# Fitting an antibody to a helix and strand of a DUF1033 family protein

A proline near the end of a helix marked the spot where both chains of an antibody Fv met their target, a DUF1033 family protein from an unclassified Sporosarcina. The helix was rich in glutamate and glutamine, and just past the proline the chain turned into a strand bearing aromatic and charged residues. All structures and binding effects here were computed from modelled interfaces, not measured.

Target sequence: MYEVVYMKADFEPWWMFEEWREYSVTSKTFTDSQSMQEHLQQLIEEMLPQFDYYEHRKGCFHAFWSDSEKHYCEGCEGDSQIYHGIIVLFNDRPNLS

Starting antibody: VH: QVQLVQSGAEVKKPGSSVKVSCKASGGTYGLPLASWVRQAPGQGLEWMGWIVPRTGDTNYAQKFQGRVIITADESSNTAYMELNSLKSEDTAVYYCAKMTLYIDSDDDGGGSAALDIWGQGTMVTVSS VL: DIVLTQTPLSLPVSLGDQASISCRSSQSLVDGNGNTSLHWYLQKPGQSPKLLIYKVSNRLSGVPDRFSGSGSGTDFTLKISRVEAEDLGVYFCSQTLRKQPPTFGAGTKLELK

The predicted pose of the binder on its target:
């Protein structure tokens, strides 16, 4: 079972810090790899032109961000970078390449 | 694989409006981002704007800001471009186009996209 | 907006000639990841533009190896090693640097002498 999770957080998706699912905005599940890859490609195509930066890692983590999108972090007493992340999971584990 | 089919040619009078449609078919998912590009006879290509059908977010070229309205119907995989207050200079072929993502799959890194899939074009003629 | 300047605007050739088309950008097209979003299109009369080369030098499937792209930063070149009749038409460079409006060069008409 594949899952593509879209998230927003003040950390990159590849860290997968404890309770990372609290930052999930949307997710979608798929039974086959091809349908999952088509959805993933569609999300990346949608997001790529809207952000200053894009980075992908290990075939399953994608991050988009812009220098202008930050939020005040009380615990940090300063601004933190906002990342728009995509994580691809297979059977609840990162779908590593 | 994905094909973009546009509405037919139109003849318009100055001061009127035109709305061109672009339907995506032949893929397993919708139209993630639709761009509109026009080409006056014998001229180069001019990007007009894009829409994200899923969110409704738009971005318009400054030249067309205030005259162009780009909309989409996600359920029908169709995007629309409406150009208002038409002038003779708006006589052109209007294309919809889809970006295709090109990621280097061998390494961690970024990606790039290019307008790869184009509709057949819609001729809009503005004459008095 | 990023301006792309193509030279020459008209390139008369004989079949079998080598052709070279230049595209210069008003600013660097290198993104934050080191990718260069400069692409080349061919448009034949009455047709939609057809993408030939993406990211400076990568040929799409089905594009003959007589086409090659090169360049960096702001200066780019498309070369055709041996022009064939099917190569005639108007060539455009285009850029898709993120958060910028896509722009196109004015085009280079490759035509028989």
């Amino acid at each position: 079972m594949y899952e593509v999770v879209y998230m927003k957080a003040d950390f990159e998706p590849w860290w997968m810090f404890e309770e990372w699912r609290e930052y999930s905005v949307t997710s979608k599940t798929f039974t086959d790899s091809q349908s999952m890859q088509e959805h993933l490609q569609q999300l990346i195509e949608e997001m790529l032109p809207q952000f200053d930066y894009y980075e992908h890692r290990k075939g399953c983590f994608h991050a988009f961000w812009s220098d202008s999108e930050k939020h005040y972090c009380e615990g940090c007493e300063g601004d933190s970078q906002i990342y728009h992340g995509i994580i691809v999971l297979f059977n609840d584990r990162p779908n590593l390449s | 694989q994905v094909q973009l089919v546009q509405s037919g040619a139109e003849v318009k009078k100055p001061g009127s409006s035109v709305k061109v449609s672009c339907k995506a078919s032949g893929g397993t998912y919708g139209l993630p981002l639709a761009s509109w590009v026009r080409q006056a006879p014998g001229q180069g290509l001019e990007w007009m704007g894009w829409i994200v059908p899923r969110t409704g977010d738009t971005n318009y070229a400054q030249k067309f800001q205030g005259r162009v309205i780009i909309t989409a119907d996600e359920s029908s995989n169709t995007a629309y471009m409406e150009l208002n207050s038409l002038k003779s200079e708006d006589t052109a072929v209007y294309y919809c186009a889809k970006m295709t993502l090109y990621i280097d799959s061998d390494d961690d890194g970024g990606g790039s996209a290019a307008l790869d899939i184009w509709g057949q074009g819609t001729m809009v003629t503005v004459s008095s | 907006d990023i301006v792309l300047t193509q030279t020459p605007l008209s390139l008369p050739v004989s079949l079998g000639d080598q052709a070279s088309i230049s595209c210069r950008s008003s600013q660097s097209l290198v993104d934050g990841n080191g990718n260069t979003s400069l692409h080349w299109y061919l448009q034949k009369p009455g047709q939609s533009p057809k993408l030939l080369i993406y990211k400076v030098s990568n040929r799409l499937s089905g594009v003959p190896d007589r086409f090659s792209g090169s360049g960096s930063g702001t200066d780019f070149t498309l070369k055709i090693s041996r022009v064939e009749a099917e190569d005639l038409g108007v060539y455009f460079c285009s850029q898709t640097l993120r958060k910028q409006p896509p722009t196109f060069g004015a085009g280079t008409k490759l035509e028989l002498k």

Numbering is sequential along each chain. At the start, the heavy-chain loops lay along the target helix from E38 to the proline, P49, with salt bridges from heavy-chain K98 to target E45 and heavy-chain R54 to target E46. CDR-H3 also reached the strand, D52 to R57, while the light chain covered the turn. Each mutant was made from, and compared with, the working design, meaning the best design up to that point.

## CDR-H1 along the helix

Heavy-chain G30K put a lysine in place of a glycine that had no stable contact with the target. The mutant matched the working design in silico and was set aside. The lysine only grazed target Q42, which suggested that its charge had found no partner.

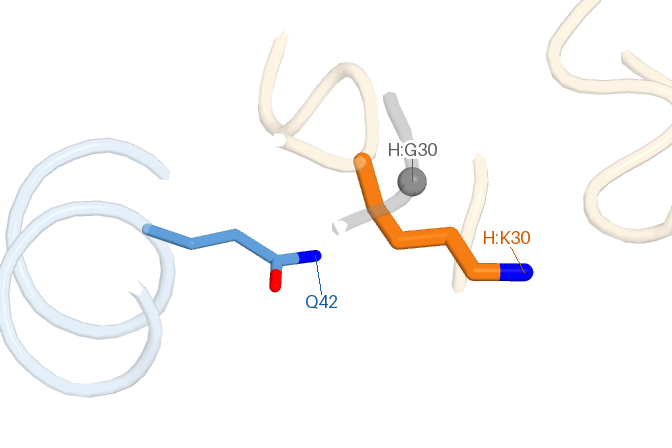
Heavy-chain G30K near target Q42, with the old side chain in gray, the new one in orange and the target in blue. Only one of the repeated predictions is pictured each time, with dashes for its possible hydrogen bonds; a bond that most other predictions lack is treated as absent in the text.

Heavy-chain P32K replaced a proline that rested against target Q42 and E45. This mutant underperformed in silico, and the proline stayed. No reliable binding pose emerged. Although the nearby glutamates might seem to invite a lysine, there may have been too little room for a long side chain.

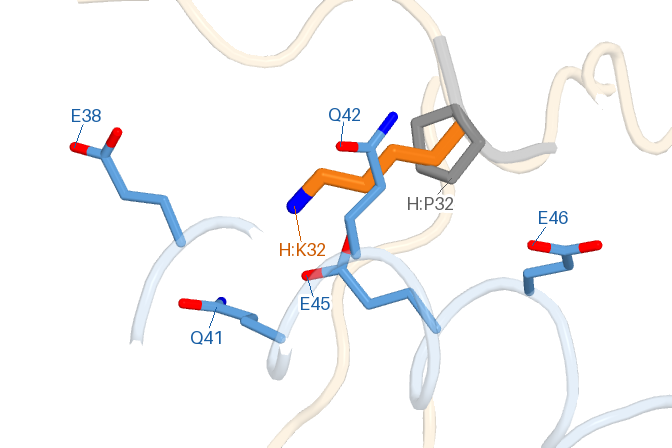
Heavy-chain P32K, laid onto the earlier pose, with target E38, Q41, Q42, E45 and E46.

## CDR-H3 and the light chain around the strand

In CDR-H3, heavy-chain D107E lengthened an aspartate that just brushed target H56. The result was a tie in silico, and the edit was not kept. The glutamate made no lasting contact, so extending the same charge apparently offered little.

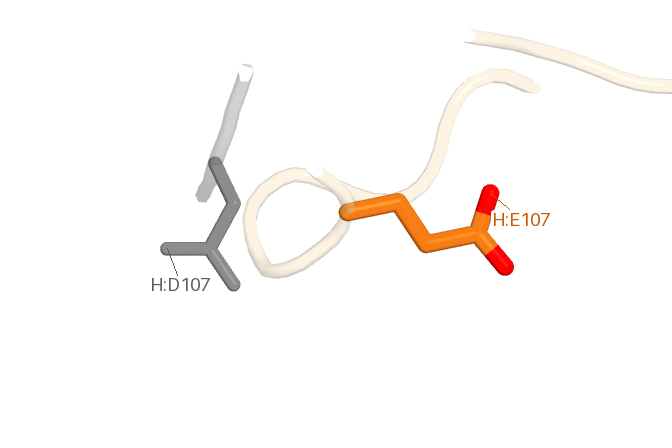
Heavy-chain D107E, with the old binder laid onto the new pose and no target residue near enough to draw.

Light-chain R98S shortened a CDR-L3 arginine that lay against target L48, P49 and Y53. The mutant underperformed in silico and was dropped. It could not be placed on the target with confidence, perhaps because serine was too short to cover the largely nonpolar patch at the helix's end.

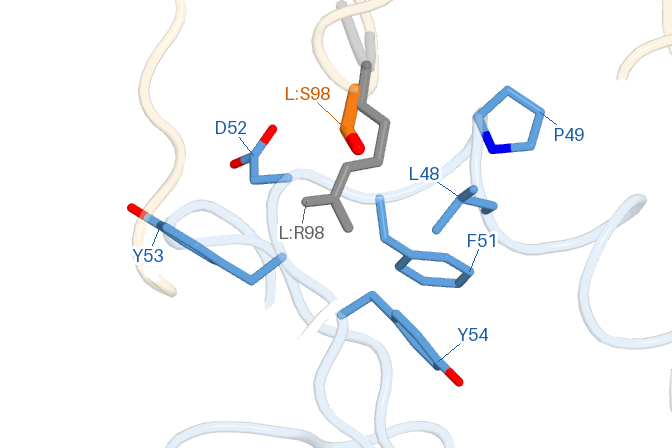
Light-chain R98S with target L48, P49 and F51 to Y54.

Light-chain G32T added a side chain in CDR-L1, where glycine had skimmed target Y53. In silico the mutant ran level with the working design, which stayed unchanged. Threonine packed against Y53, but heavy-chain contacts with target E38 and Y54 were lost, possibly offsetting the gain.

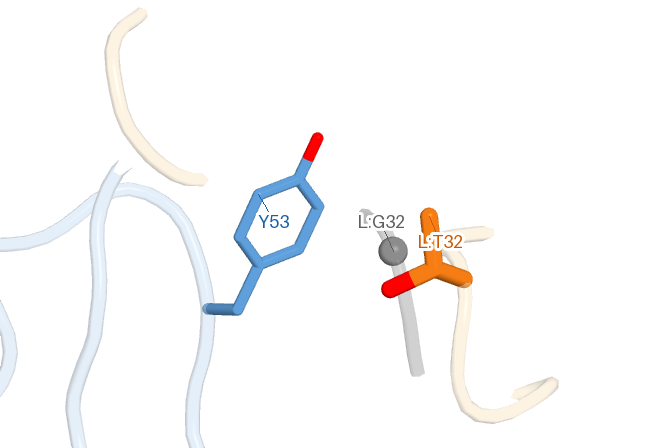
Light-chain G32T beside target Y53.

Heavy-chain D108Q exchanged a CDR-H3 aspartate, which leaned on target R57, for a longer, neutral amide. The mutant outperformed in silico and became the working design. Glutamine kept the R57 contact and also reached target E55, although CDR-H1 gave up some packing on the helix. Removing a negative charge probably made that glutamate easier to approach.

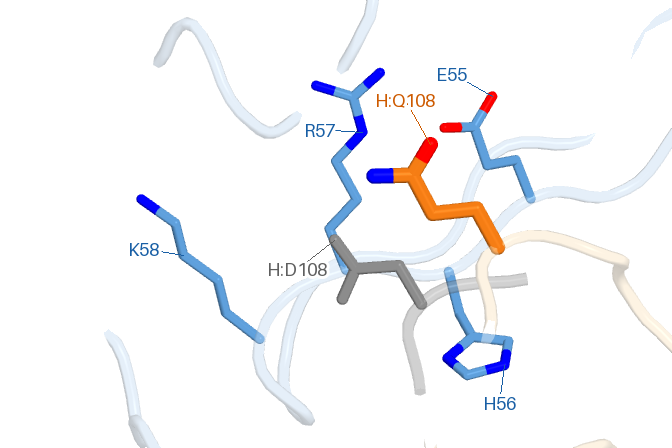
Heavy-chain D108Q with target E55, H56, R57 and K58.

## The heavy-chain loops across helix and strand

Heavy-chain R54D/L101E introduced two acids. In CDR-H2, R54 had touched target L43 and formed a salt bridge with E46; in CDR-H3, L101 had packed against target I44 and E45. The mutant underperformed by a wide margin in silico and was discarded. It had no dependable pose. Repulsion from the acidic helix was a likely cause, though neither edit was tested alone.

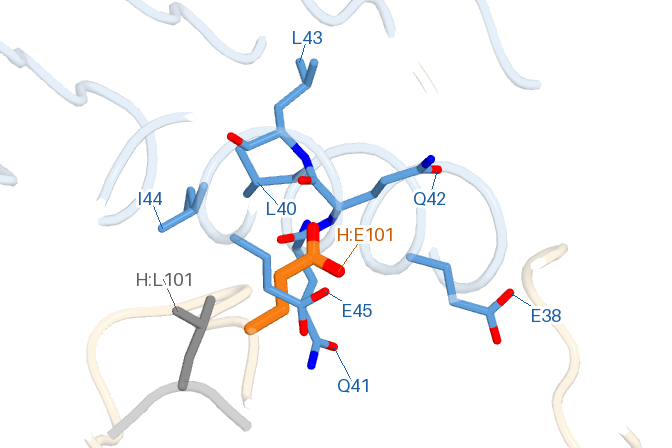
Heavy-chain L101E, laid onto the earlier pose, with target helix residues including Q41, I44 and E45.

Heavy-chain I103L moved the branch point of a CDR-H3 side chain that sat against target Y54 and H56. Performance in silico was about the same, so isoleucine remained. Leucine touched the same rings, suggesting that either aliphatic shape could serve.

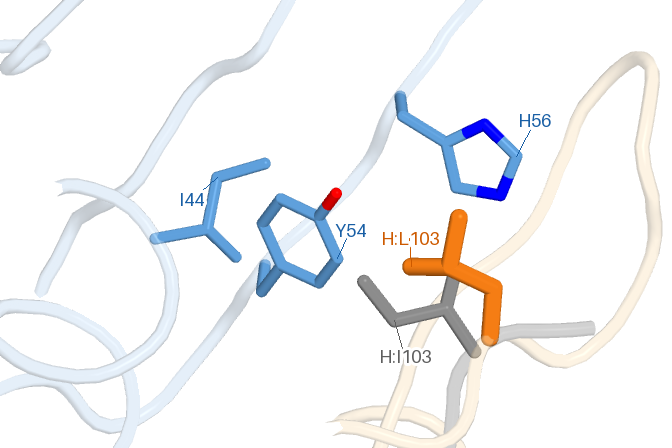
Heavy-chain I103L with target I44, Y54 and H56.

Heavy-chain G30H placed a histidine in CDR-H1, where glycine now lightly touched target Q42. The mutant neither outperformed nor underperformed in silico and was not retained. Histidine packed against Q42 and hydrogen-bonded to it. Such a bond may merely replace one to water, and the similar result with lysine pointed to a tolerant position.

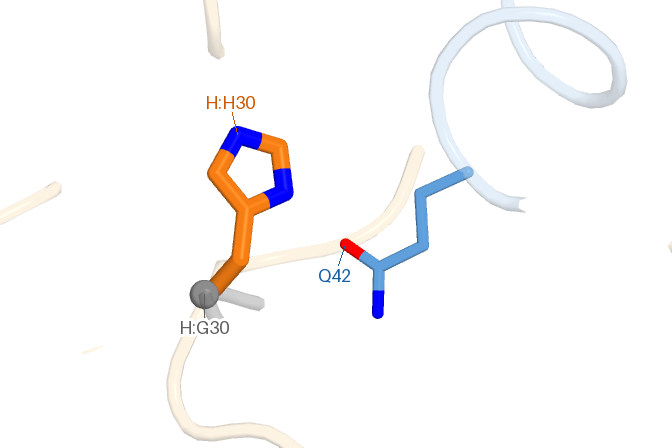
Heavy-chain G30H beside target Q42.

## CDR-L3 at the turn

Light-chain R98K changed an arginine that now contacted target L48 and P49 and hydrogen-bonded to the backbone of D52. Lysine outperformed arginine in silico and was carried forward. It packed against L48 and D52, while heavy-chain P32 gained contact with target Q42 and E45. Taken with the serine mutant, this suggested a preference for a long, positive side chain, with lysine's smaller tip perhaps fitting more easily.

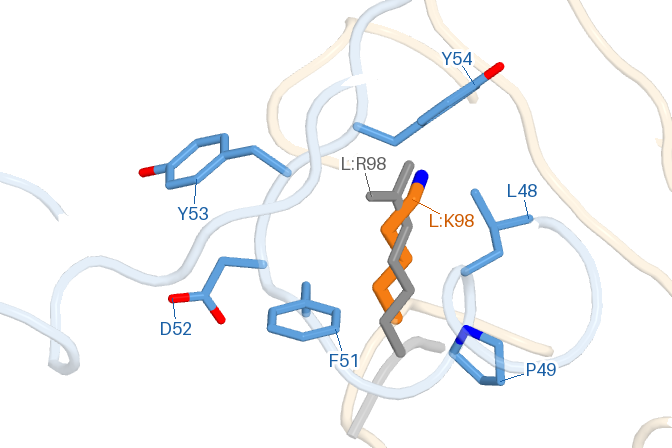
Light-chain R98K with target L48, P49 and F51 to Y54.

## The helix face and the far end of the strand

Heavy-chain Y29W/P32S altered two CDR-H1 residues: a tyrosine lying against target E38 and Q42, and the proline against Q42 and E45. In silico the pair underperformed heavily, and it was rejected. Tryptophan found no stable contact, serine only grazed Q42 and E45, and heavy-chain T28 and R54 also lost packing. The larger ring, the more flexible and polar serine, or both may have disturbed the fit along the helix.

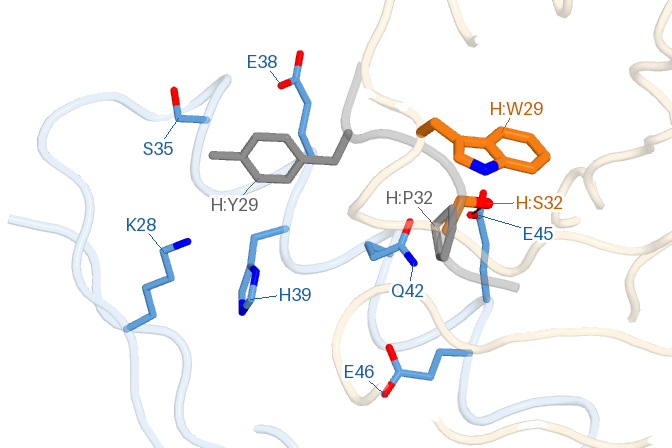
Heavy-chain Y29W/P32S with target residues including E38, Q42, E45 and E46.

Heavy-chain R54N/Q108H replaced the arginine paired with target E46 and the glutamine that touched target R57 and hydrogen-bonded to E55. The mutant greatly underperformed in silico, and neither edit was kept. Histidine preserved that hydrogen bond and the R57 contact, whereas asparagine scarcely reached target L43 and E46. The missing salt bridge was a plausible cause, but a cost from histidine could not be excluded.

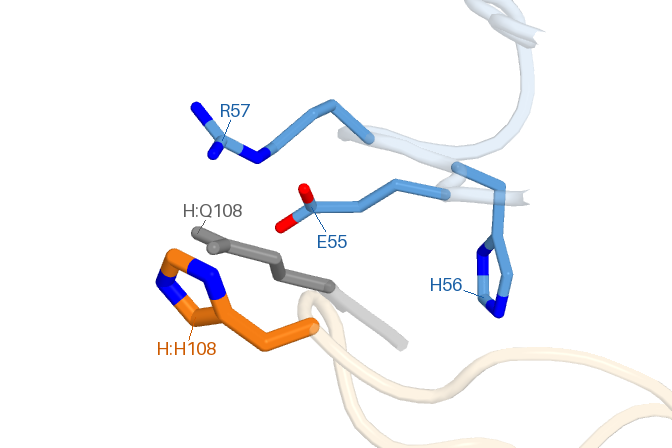
Heavy-chain Q108H with target E55, H56 and R57.

## Backbone contacts at the strand and turn

Heavy-chain D107P put proline into CDR-H3, where the aspartate's backbone now hydrogen-bonded to that of target K58. This mutant outperformed the working design in silico and took its place. The proline's backbone bonded to that of target H56 instead, and light-chain G32 gained a backbone bond to target D52, though some heavy-chain packing was lost. Proline restricts backbone rotation and may have steadied the loop against the strand, as glutamate would not have.

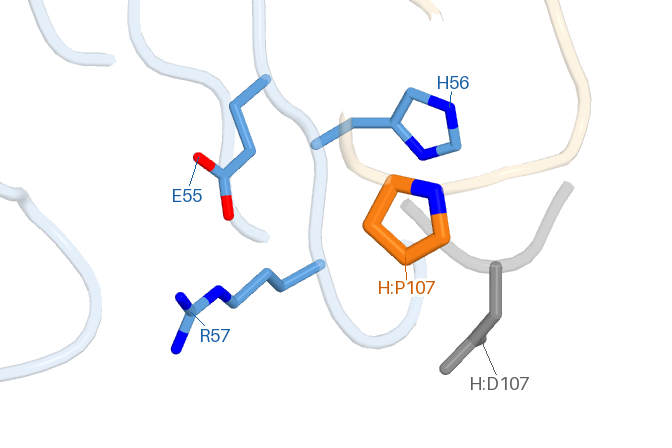
Heavy-chain D107P with target E55, H56 and R57, the old binder laid onto the new pose.

Heavy-chain S112T/light-chain K99L changed both CDR3 loops. The serine had only brushed target L48. The lysine had contacted target Q50, F51, D52 and S66, with a salt bridge to D52 and a backbone bond to P49. The mutant underperformed severely in silico and was abandoned. Its pose shifted, leaving threonine without a steady contact and leucine with only a backbone bond to D52. Losing the lysine's network seemed the likelier cause, although the edits were not separated.

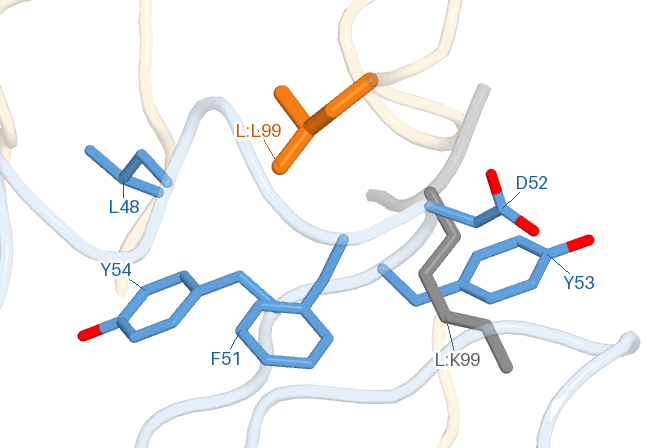
Light-chain K99L with target L48 and F51 to Y54, the old binder laid onto the new pose.

## The length of CDR-H3

Heavy-chain L101H/P107Y replaced the leucine lying against target I44, E45 and L48 and the proline bonded to target H56. In silico it underperformed by a large margin, leaving the working design in place. H101 kept those neighbours and added backbone hydrogen bonds to target Q41 and E45, while Y107 had no stable contact. A polar ring on a nonpolar patch, the loss of proline's restraint, or both could have outweighed the new bonds.

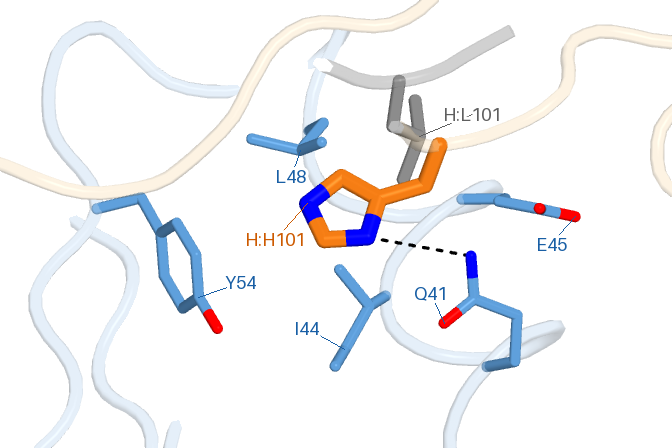
Heavy-chain L101H with target Q41, I44, E45, L48 and Y54.

Heavy-chain D104K reversed the charge of a residue whose backbone hydrogen-bonded to target H56. The mutant underperformed sharply in silico and was discarded. No trustworthy pose was found, and a backbone contact alone did not explain such sensitivity. The aspartate may have helped shape the loop.

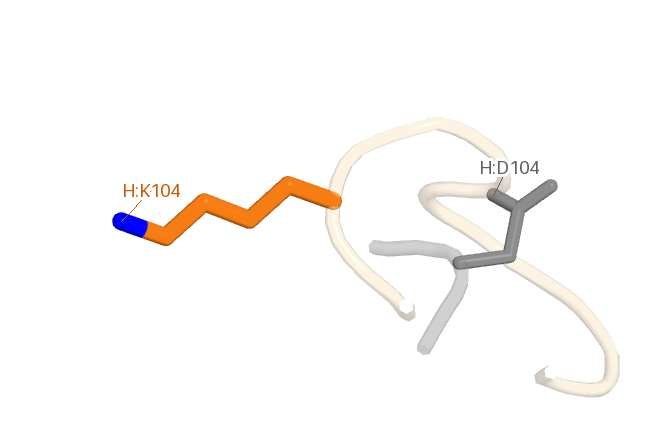
Heavy-chain D104K, laid onto the earlier pose, with no target residue near enough to draw.

Heavy-chain D106Y replaced another aspartate whose backbone bonded to target H56. The mutant was on a par with the working design in silico and was not adopted. Tyrosine reached target K58, G59 and S97, hydrogen-bonding to the S97 backbone. Meanwhile, heavy-chain P107 and light-chain G32 lost their backbone bonds to the strand, so gains and losses may have cancelled.

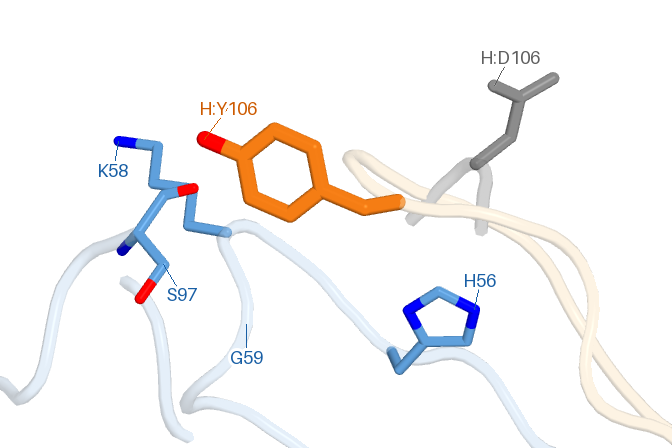
Heavy-chain D106Y with target H56, K58, G59 and S97, the old binder laid onto the new pose.

## CDR-H1 and CDR-H2 at the middle of the helix

Heavy-chain P32A/V52I trimmed the proline against target Q42 and E45 and enlarged the valine against target E46. Together the edits outperformed the working design in silico, and both were kept. Each new residue had the same partners as the old, so the contacts did not explain the gain. A subtly closer fit was possible, but neither edit could be credited alone.

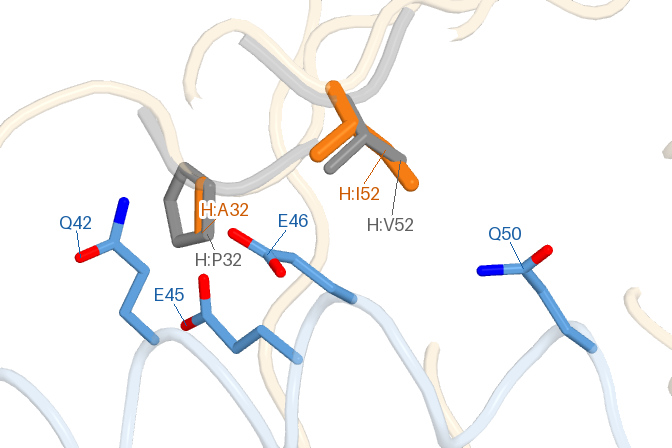
Heavy-chain P32A/V52I with target Q42, E45, E46 and Q50.

## The whole interface

The best design overall combined heavy-chain P32A/V52I/D107P/D108Q with light-chain R98K. It far outperformed the starting antibody in silico, and its interface was predicted with confidence.

Final antibody: VH: QVQLVQSGAEVKKPGSSVKVSCKASGGTYGLALASWVRQAPGQGLEWMGWIIPRTGDTNYAQKFQGRVIITADESSNTAYMELNSLKSEDTAVYYCAKMTLYIDSDPQGGGSAALDIWGQGTMVTVSS VL: DIVLTQTPLSLPVSLGDQASISCRSSQSLVDGNGNTSLHWYLQKPGQSPKLLIYKVSNRLSGVPDRFSGSGSGTDFTLKISRVEAEDLGVYFCSQTLKKQPPTFGAGTKLELK

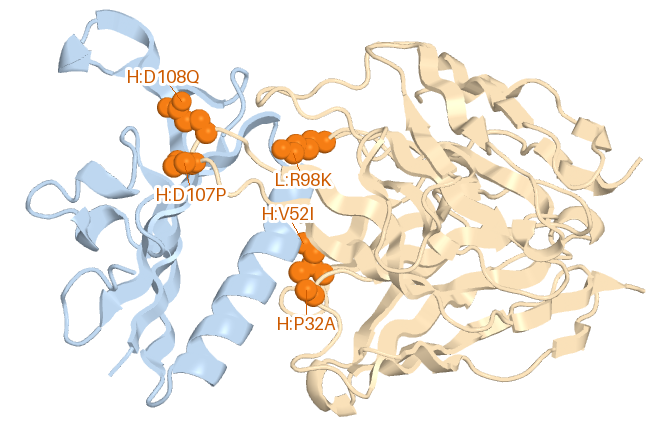
The final complex, with the target in pale blue, the binder in pale orange and the side chains that differ from the start as orange spheres.

Along the helix, the predictions favored positive charges facing the glutamates, with close packing around them. Heavy-chain R54 paired with target E46, and heavy-chain K98, which was never edited, with E45. Heavy-chain Y29, a compact residue at position 32, and the aliphatic I52 and L101 covered the helix face, although much of the evidence for these preferences came from paired edits.

At the turn, the favored design placed lysines at light-chain positions 98 and 99, their long side chains covering target L48 to D52 and the latter forming a salt bridge with D52. Along the strand, the predictions favored isoleucine or leucine at heavy-chain position 103 against target Y54, heavy-chain D104 and P107 making backbone bonds to target H56, and a neutral glutamine at heavy-chain position 108 beside target E55.

The predictions argued against lysine at heavy-chain position 32 or 104 and serine at light-chain position 98. They also disfavored the combinations that removed heavy-chain R54 or light-chain K99, made heavy-chain L101 polar, or joined heavy-chain Y29W with P32S. Extra contacts at the rim, from heavy-chain positions 30 and 106 or light-chain position 32, brought no clear gain in predicted binding.